# Shaping an antibody against a helical DNA binding protein

An arginine stands on one of this target's helices, a turn away from a leucine, putting a positive charge beside a greasy surface. The target is a DNA binding protein, and the binder is an antibody Fv.

Target sequence: MNATEMLNHILGLDRSDEERSADYHATGDKAFASADDLIAQARELMATDPYKAEELLNLAESRVAQARNYWAR

Starting design: VH: QVQLVQSGAEVKKPGSSVKVSCKASGYTFTKYSISWVRQAPGQGLEWIGGISAIDDFTNYNAKFQGRVTITVDKSTTTAYMELSSLRSEDTAVYFCARGDYLGGSPGMDVWGQGTTVTVSS VL: DIQMTQSPSSLSASVGDRVTITCKASQSISRSLAWYQQKPGKAPKFLIYAGSNLASGVPDRFSGSGSGTDFTLTISSLQPEDFATYFCQQYDLAPLTFGQGTKLEIK

Here is the predicted structure of the unmutated complex.
């Protein structure tokens, strides 16, 4: 690795588009997993606490939107 | 009125664990995430990880994966951070902050006062 | 991980001066950048989010600008209470990362 290559590595300029995309995709996957969990909790509460279930579903919707944003990056 | 109050200073031996608490008040605890950030003496800020208070979903900085556990107790509106296998390099002030645990949301708007953890033989 | 590099590491200035601090990200973070002020022995104080929006209660002598990789914090007329260390922080992608800080000292 020459001095220019070393400087680029230190500054992060040698990161490929695939490496950056994989980081964003993994974050989207985490956001989606959070949404799945919220939906599962809301499903269990629907009959006994529908207001809380709705609150969880609204948050899950936000997490899905976050996942889609990250997946597109 | 929004406030995060942390537990007191700790002095620990290498190899042991520390558990820091962060009591939240003045807001709906389950609507926000809590992050943990540390600052070694004379150094910058380092994000440790965070947790969603509504569903206990966690995200850790890979540097701490395997040594850190972040939890919440919704009934007491308190977050906890436990760091194990302590080394002298873990000597720092540990902050909790109300903020994102995944990224994509605005920064950490409310901070606890900090908890000094000293690791020495 | 997204690296955040601040410049300068420290500077000296007088009350009334205009001060500019810069922050560079190792990849585009769009506008997902916050600025914090920290005084010795205290927690960081939230100043700016989304690159340019003032947090509640922050005086308008503080301003932020930038998008992508290059960001600045400007204090238009320095006051005695502004002598502190300033940090930028990206929140585009976890792990959330901070700049190394800029210590602003009285000249």

All structures and binding outcomes here come from computation, and none has been measured. Residues are numbered sequentially along each chain, not by an antibody convention, and that arginine is target Arg63. Each mutant is made from the running best, initially the starting design.

## The heavy-chain and light-chain binding loops

The starting design has no reliable placement on the target, so its contacts are unknown. What happens when two hydrophobic side chains shrink, in heavy-chain Phe57→Val / light-chain Leu93→Val? The calculation disfavors the pair, and offers no trustworthy contacts to explain why.

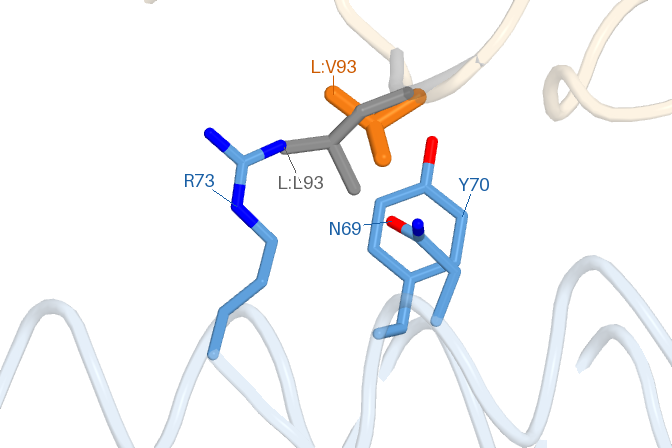
Light-chain Leu93→Val near target Asn69, Tyr70 and Arg73, with the old binder overlaid on the new pose, the old side chain gray, the new one orange and target residues blue. These views use one predicted model apiece and draw its polar contacts as dashes; the discussion ignores those that don't recur across predictions.

What about heavy-chain Phe57→Leu / Gly103→Val, which removes a ring from CDR-H2 and a flexible glycine from CDR-H3? It is predicted to be harmless but no improvement. The placement stays uncertain, and neither mutation is kept.

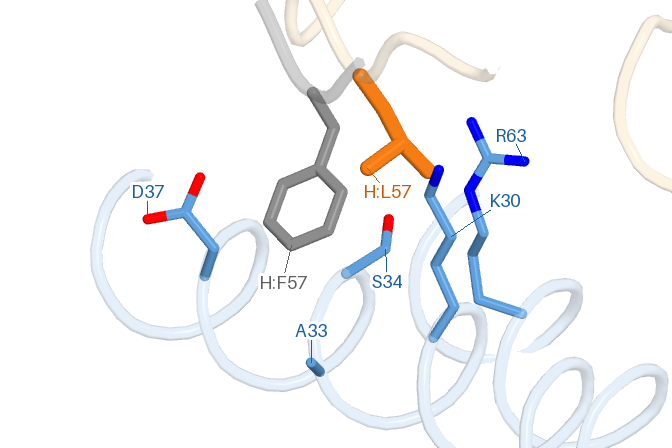
Heavy-chain Phe57→Leu with target Lys30, Ser34, Asp37 and Arg63.

Does heavy-chain Tyr101→Gln, trading a CDR-H3 ring for a polar amide, make a difference? Predicted binding is about the same, still without a dependable pose.

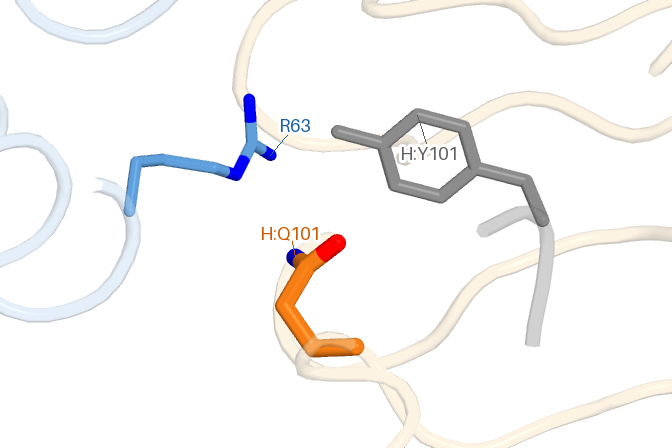
Heavy-chain Tyr101→Gln near target Arg63, with the old binder overlaid on the new pose.

How does heavy-chain Phe57→Val fare alone? It is predicted to be tolerated, with no gain and no settled pose. This suggests that the earlier pair's loss involves light-chain Leu93→Val.

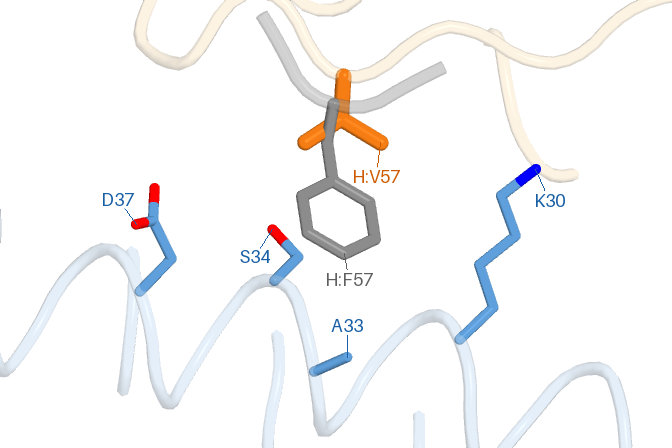
Heavy-chain Phe57→Val with target Lys30, Ala33, Ser34 and Asp37.

What if a small acid in CDR-H2 becomes a bulky aromatic, in heavy-chain Asp55→Trp? The mutation is computed to be unfavorable. Lost charge or added bulk could be responsible, but no reliable contacts distinguish them.

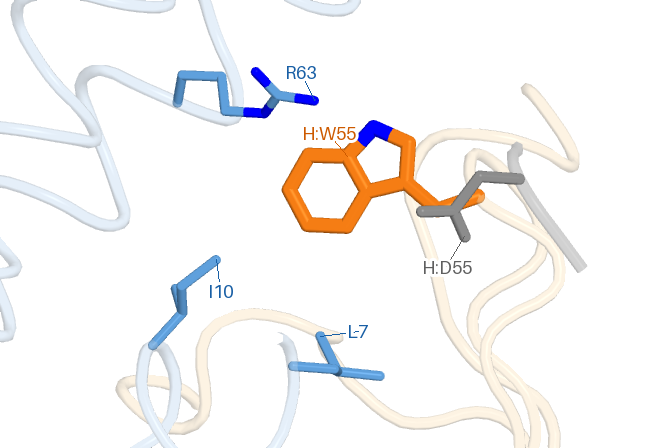
Heavy-chain Asp55→Trp near target Leu7, Ile10 and Arg63, with the old binder overlaid on the new pose.

Does heavy-chain Ser52→Thr, which keeps a hydroxyl and adds a methyl, matter? The calculation is roughly indifferent, and the docking remains unresolved.

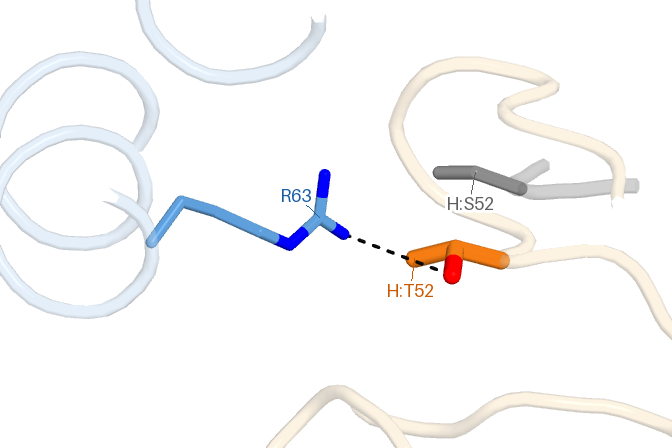
Heavy-chain Ser52→Thr beside target Arg63.

What comes of two neutral polar replacements, heavy-chain Asp55→Asn / light-chain Leu93→Thr? This mutant is expected to be a weaker binder. Both positions figure in earlier losses, so either could contribute, and the structure is too uncertain to say.

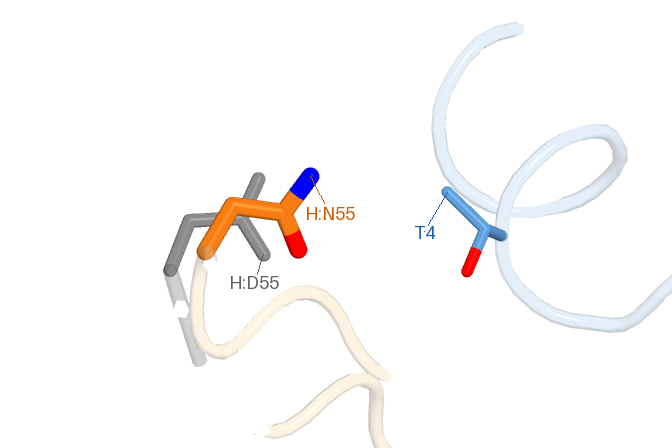
Heavy-chain Asp55→Asn near target Thr4, with the old binder overlaid on the new pose.

Tyrosine is common in antibody interfaces, so how does heavy-chain Leu102→Tyr / light-chain Asp92→Tyr do? It is predicted to be harmful, with no credible pose to suggest a cause.

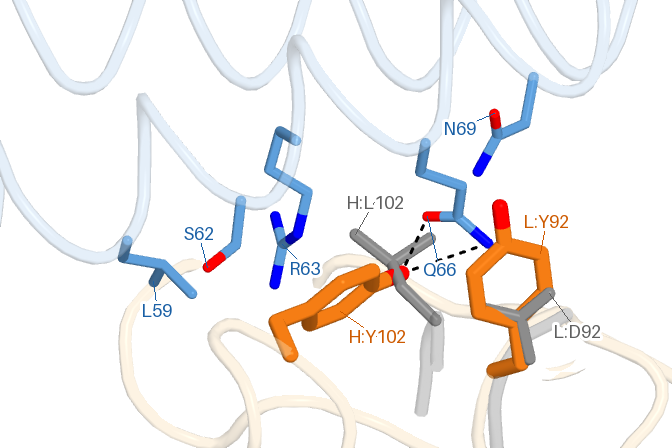
Heavy-chain Leu102→Tyr / light-chain Asp92→Tyr near target Leu59, Arg63, Gln66 and Asn69, with the old binder overlaid on the new pose.

And smaller side chains, in heavy-chain Leu102→Ser / light-chain Ser30→Gly? They are predicted to be tolerated but bring neither a gain nor a clear placement. The starting design remains the running best.

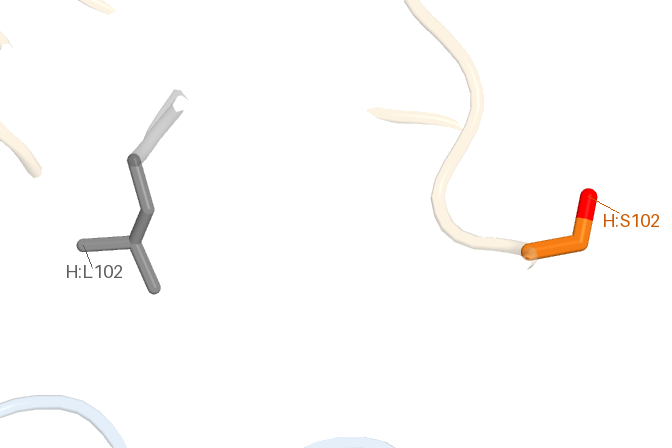
Heavy-chain Leu102→Ser, with the old binder overlaid on the new pose and no target residue near enough to draw.

What follows from heavy-chain Ile54→Leu / Tyr101→Arg, which moves a branch point in CDR-H2 and adds a positive charge to CDR-H3? The calculation strongly favors this mutant, which becomes the running best and has a defined pose. Heavy-chain Leu54 nestles against target Glu55, Leu56 and Leu59, while heavy-chain Arg101 also leans on that Leu59. The leucine's shape and the arginine's long hydrocarbon stem plausibly cover this greasy patch together, though neither mutation can be credited alone.

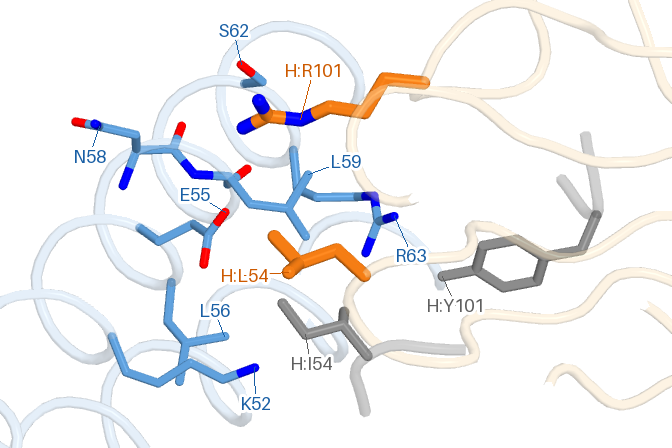
Heavy-chain Ile54→Leu / Tyr101→Arg with target Glu55, Leu56, Leu59 and their neighbors.

## CDR-L3 and CDR-H2

In the running best, heavy-chain Ser52 hydrogen-bonds to target Arg63. Light-chain Asp92 lies against target Tyr24, hydrogen-bonds to it, and forms a salt bridge with target Arg73. What does heavy-chain Ser52→Gly / light-chain Asp92→Ser do? It is predicted to be severely damaging, and the pose becomes unreliable. Glycine has no hydroxyl and serine no charge, so both target arginines probably lose a partner.

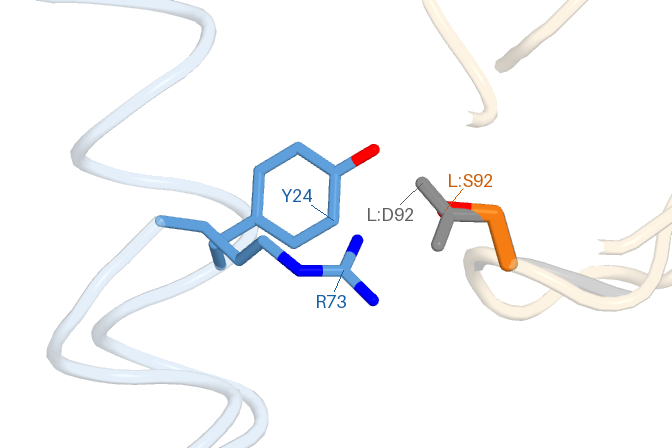
Light-chain Asp92→Ser near target Tyr24 and Arg73, with the mutant overlaid on the earlier pose.

Light-chain Ala94 and Leu96, in CDR-L3, make no consistent contact with the target. What happens with Ala94→Ile / Leu96→Phe? The pair is predicted to be advantageous and is carried forward.

Light-chain Ile94 now rests on target Thr27 and Tyr70, with a backbone hydrogen bond to the tyrosine, which light-chain Phe96 only grazes. Light-chain Gln27 and Asp92 give up hydrogen bonds to target Tyr24 and gain ones to target Arg73 and Asn69, respectively. Heavy-chain Phe57 reaches target Ala31, and heavy-chain Lys74 no longer sits near the like charge of target Lys52. Filling empty space with nonpolar surface is a likely reason for the gain, although the isoleucine is never tested alone.

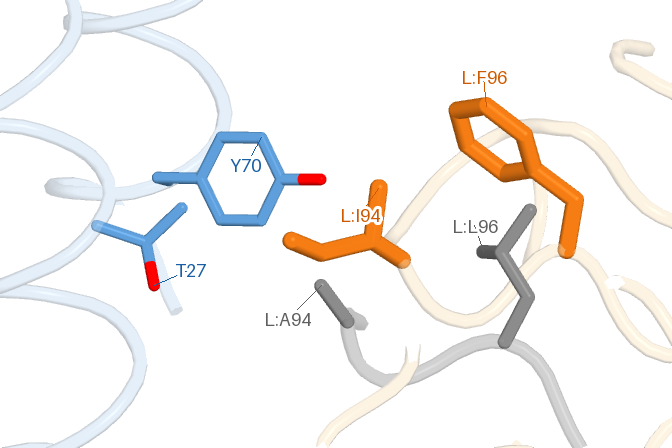
Light-chain Ala94→Ile / Leu96→Phe with target Thr27 and Tyr70.

Heavy-chain Phe57 lies across target Lys30, Ala31, Ser34 and Arg63, while light-chain Asp92 bonds with target Asn69 and Arg73. How does heavy-chain Phe57→Lys / light-chain Asp92→Tyr fare? It is expected to be a much weaker binder and cannot be placed with confidence. The lysine would bring positive charge near target Lys30 and Arg63, and tyrosine cannot keep the salt bridge. Either could be costly.

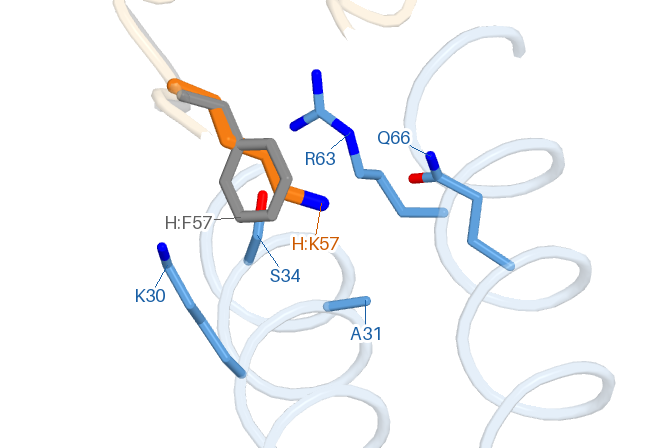
Heavy-chain Phe57→Lys near target Lys30, Ala31, Ser34 and Arg63, with the mutant overlaid on the earlier pose.

What about heavy-chain Phe57→Leu alone, offering the same patch a smaller hydrophobic group? The calculation strongly disfavors it. The leucine still meets target Ser34 and Arg63 but misses Lys30 and Ala31, and the pose shifts. New hydrogen bonds appear, including one from heavy-chain Asp55 to target Ser34, but light-chain Asp92 loses its hold on target Asn69. The broad ring seems to seat the binder, and its earlier removal may have cost nothing because there was no settled pose to disturb.

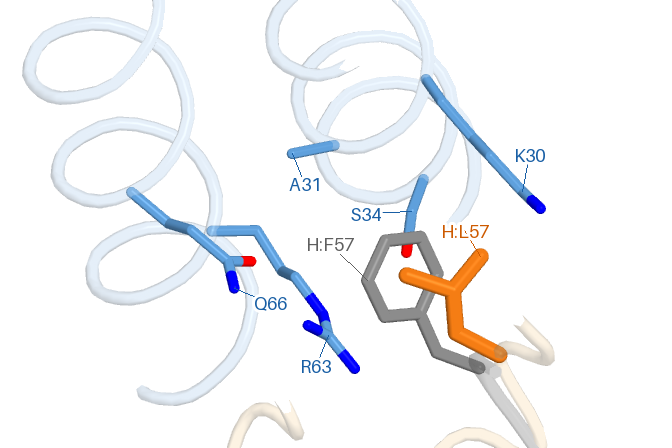
Heavy-chain Phe57→Leu with target Lys30, Ala31, Ser34 and Arg63.

## Around target Leu59 and Arg63

Heavy-chain Leu54 covers target Glu55, Leu56 and Leu59, while heavy-chain Arg101 now only brushes target Glu55, Leu59 and Arg63. What if both shorten, in Leu54→Val / Arg101→Ser? The result is computed to be highly unfavorable. Valine reaches only target Leu59, serine makes glancing contact, and heavy-chain Ser52 loses its hydrogen bond to target Arg63. Reduced cover of the greasy patch is a plausible cause, with each mutation's share unknown.

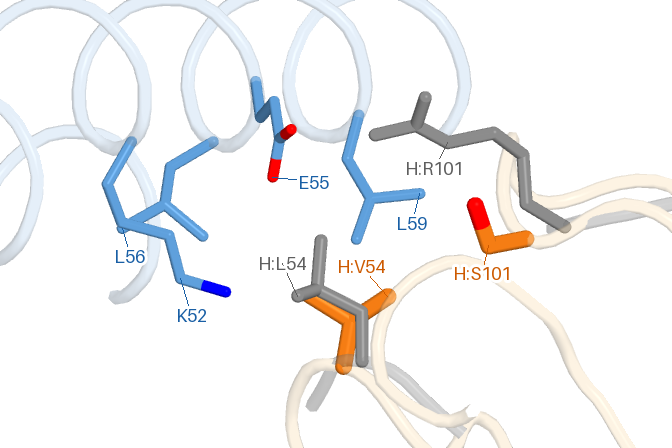
Heavy-chain Leu54→Val / Arg101→Ser with target Lys52, Glu55, Leu56 and Leu59.

Heavy-chain Thr58 makes a backbone hydrogen bond to target Lys30. What if it turns acidic while the leucine on the greasy patch grows, in heavy-chain Leu54→Phe / Thr58→Glu? This is predicted to be harmful. Both positions keep their contacts, but heavy-chain Ser52 and Asn59 lose hydrogen bonds to target Arg63 and Lys30, respectively. The cost may lie in disturbing these loop neighbors.

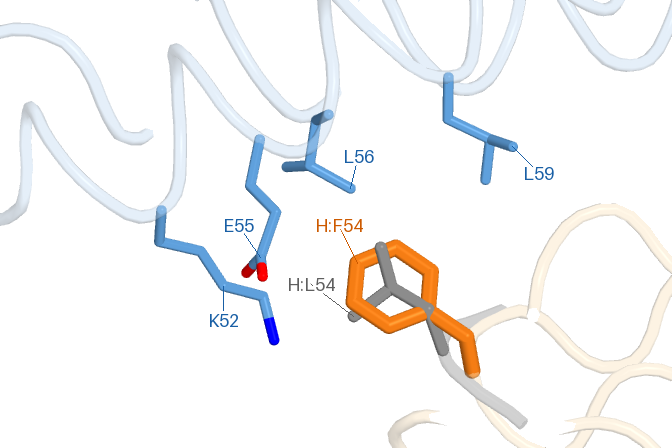
Heavy-chain Leu54→Phe with target Lys52, Glu55, Leu56 and Leu59.

Heavy-chain Phe57 touches the positively charged target Lys30 and Arg63, and light-chain Ile94 touches target Thr27 and Tyr70. How does heavy-chain Phe57→Glu / light-chain Ile94→Phe suit these surroundings? It is predicted to be very damaging, and the binder shifts. The glutamate hydrogen-bonds to target Ser34 and lies against Arg63 without forming a salt bridge, while the new phenylalanine keeps target Thr27 but loses Tyr70. Matching charges or rings on paper apparently cannot replace a good fit.

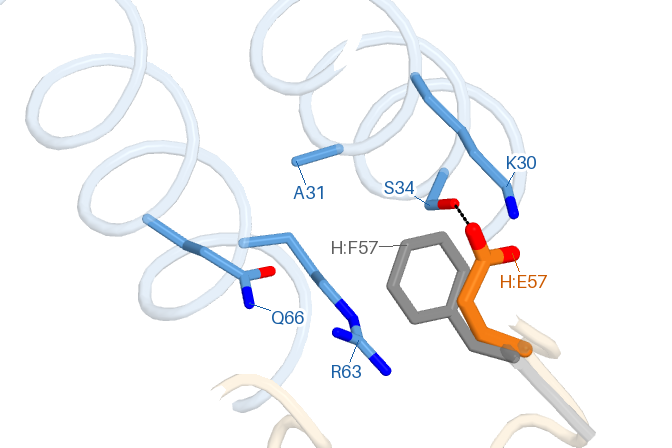
Heavy-chain Phe57→Glu with target Lys30, Ala31, Ser34 and Arg63.

Heavy-chain Leu102 sits against target Ser62. What does trimming it, in Leu102→Ala, do? The mutation is predicted to be helpful and is kept. The alanine gives up that contact and makes a backbone hydrogen bond to target Gln66, while light-chain Gln27 loses its bond to target Arg73. A smaller side chain may let the CDR-H3 backbone approach the helix. Serine here brought no gain earlier, but it came with another mutation in a design lacking a settled pose.

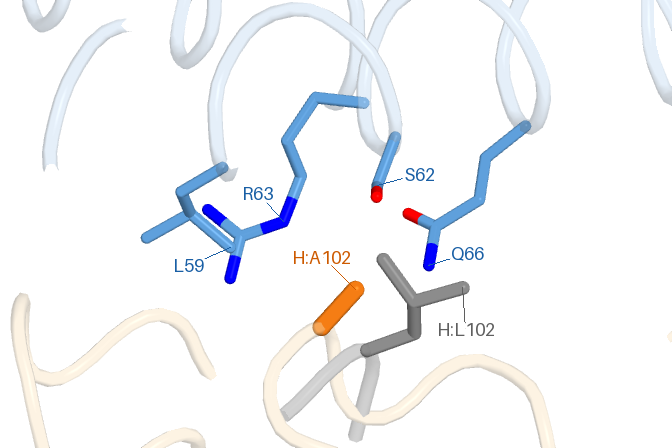
Heavy-chain Leu102→Ala with target Leu59, Ser62, Arg63 and Gln66.

## The whole interface

The best design overall carries heavy-chain Ile54→Leu / Tyr101→Arg / Leu102→Ala and light-chain Ala94→Ile / Leu96→Phe. It is expected to be a far stronger binder than the start, and its interface is predicted with confidence.

Final design: VH: QVQLVQSGAEVKKPGSSVKVSCKASGYTFTKYSISWVRQAPGQGLEWIGGISALDDFTNYNAKFQGRVTITVDKSTTTAYMELSSLRSEDTAVYFCARGDRAGGSPGMDVWGQGTTVTVSS VL: DIQMTQSPSSLSASVGDRVTITCKASQSISRSLAWYQQKPGKAPKFLIYAGSNLASGVPDRFSGSGSGTDFTLTISSLQPEDFATYFCQQYDLIPFTFGQGTKLEIK

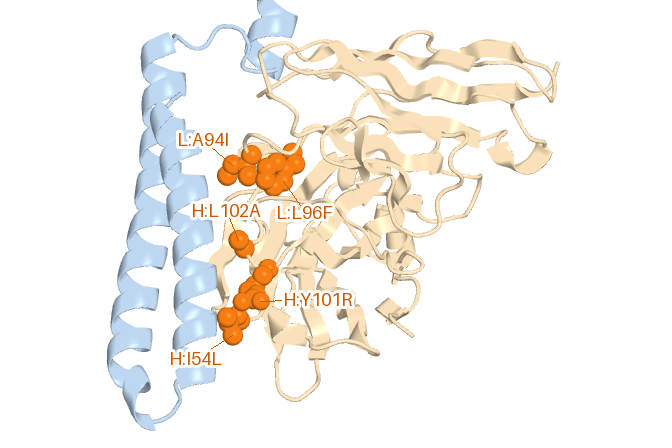
The final complex, with the target pale blue, the binder pale orange and side chains that differ from the start as orange spheres.

What does this target want from a binder? On the heavy chain, the predictions favor an aromatic ring at position 57, spanning target Lys30, Ala31, Ser34 and Arg63. They favor leucine at 54 together with arginine at 101 over target Leu59, and a small alanine at 102. Polar contacts surround this packing: heavy-chain Ser52 and Asp55 offer a hydroxyl and an acid to target Arg63, while heavy-chain Asn59 and the Thr58 backbone hold target Lys30.

On the light chain, the predictions favor an acid at 92 for target Asn69 and Arg73, and aliphatic side chains at 93 and 94 around target Tyr70.

Once the pose is established, they disfavor replacing the ring of heavy-chain Phe57. On the less direct evidence of paired mutations, they also disfavor resizing heavy-chain Leu54, putting a ring at light-chain 94, and stripping target Arg63 and Arg73 of their polar partners.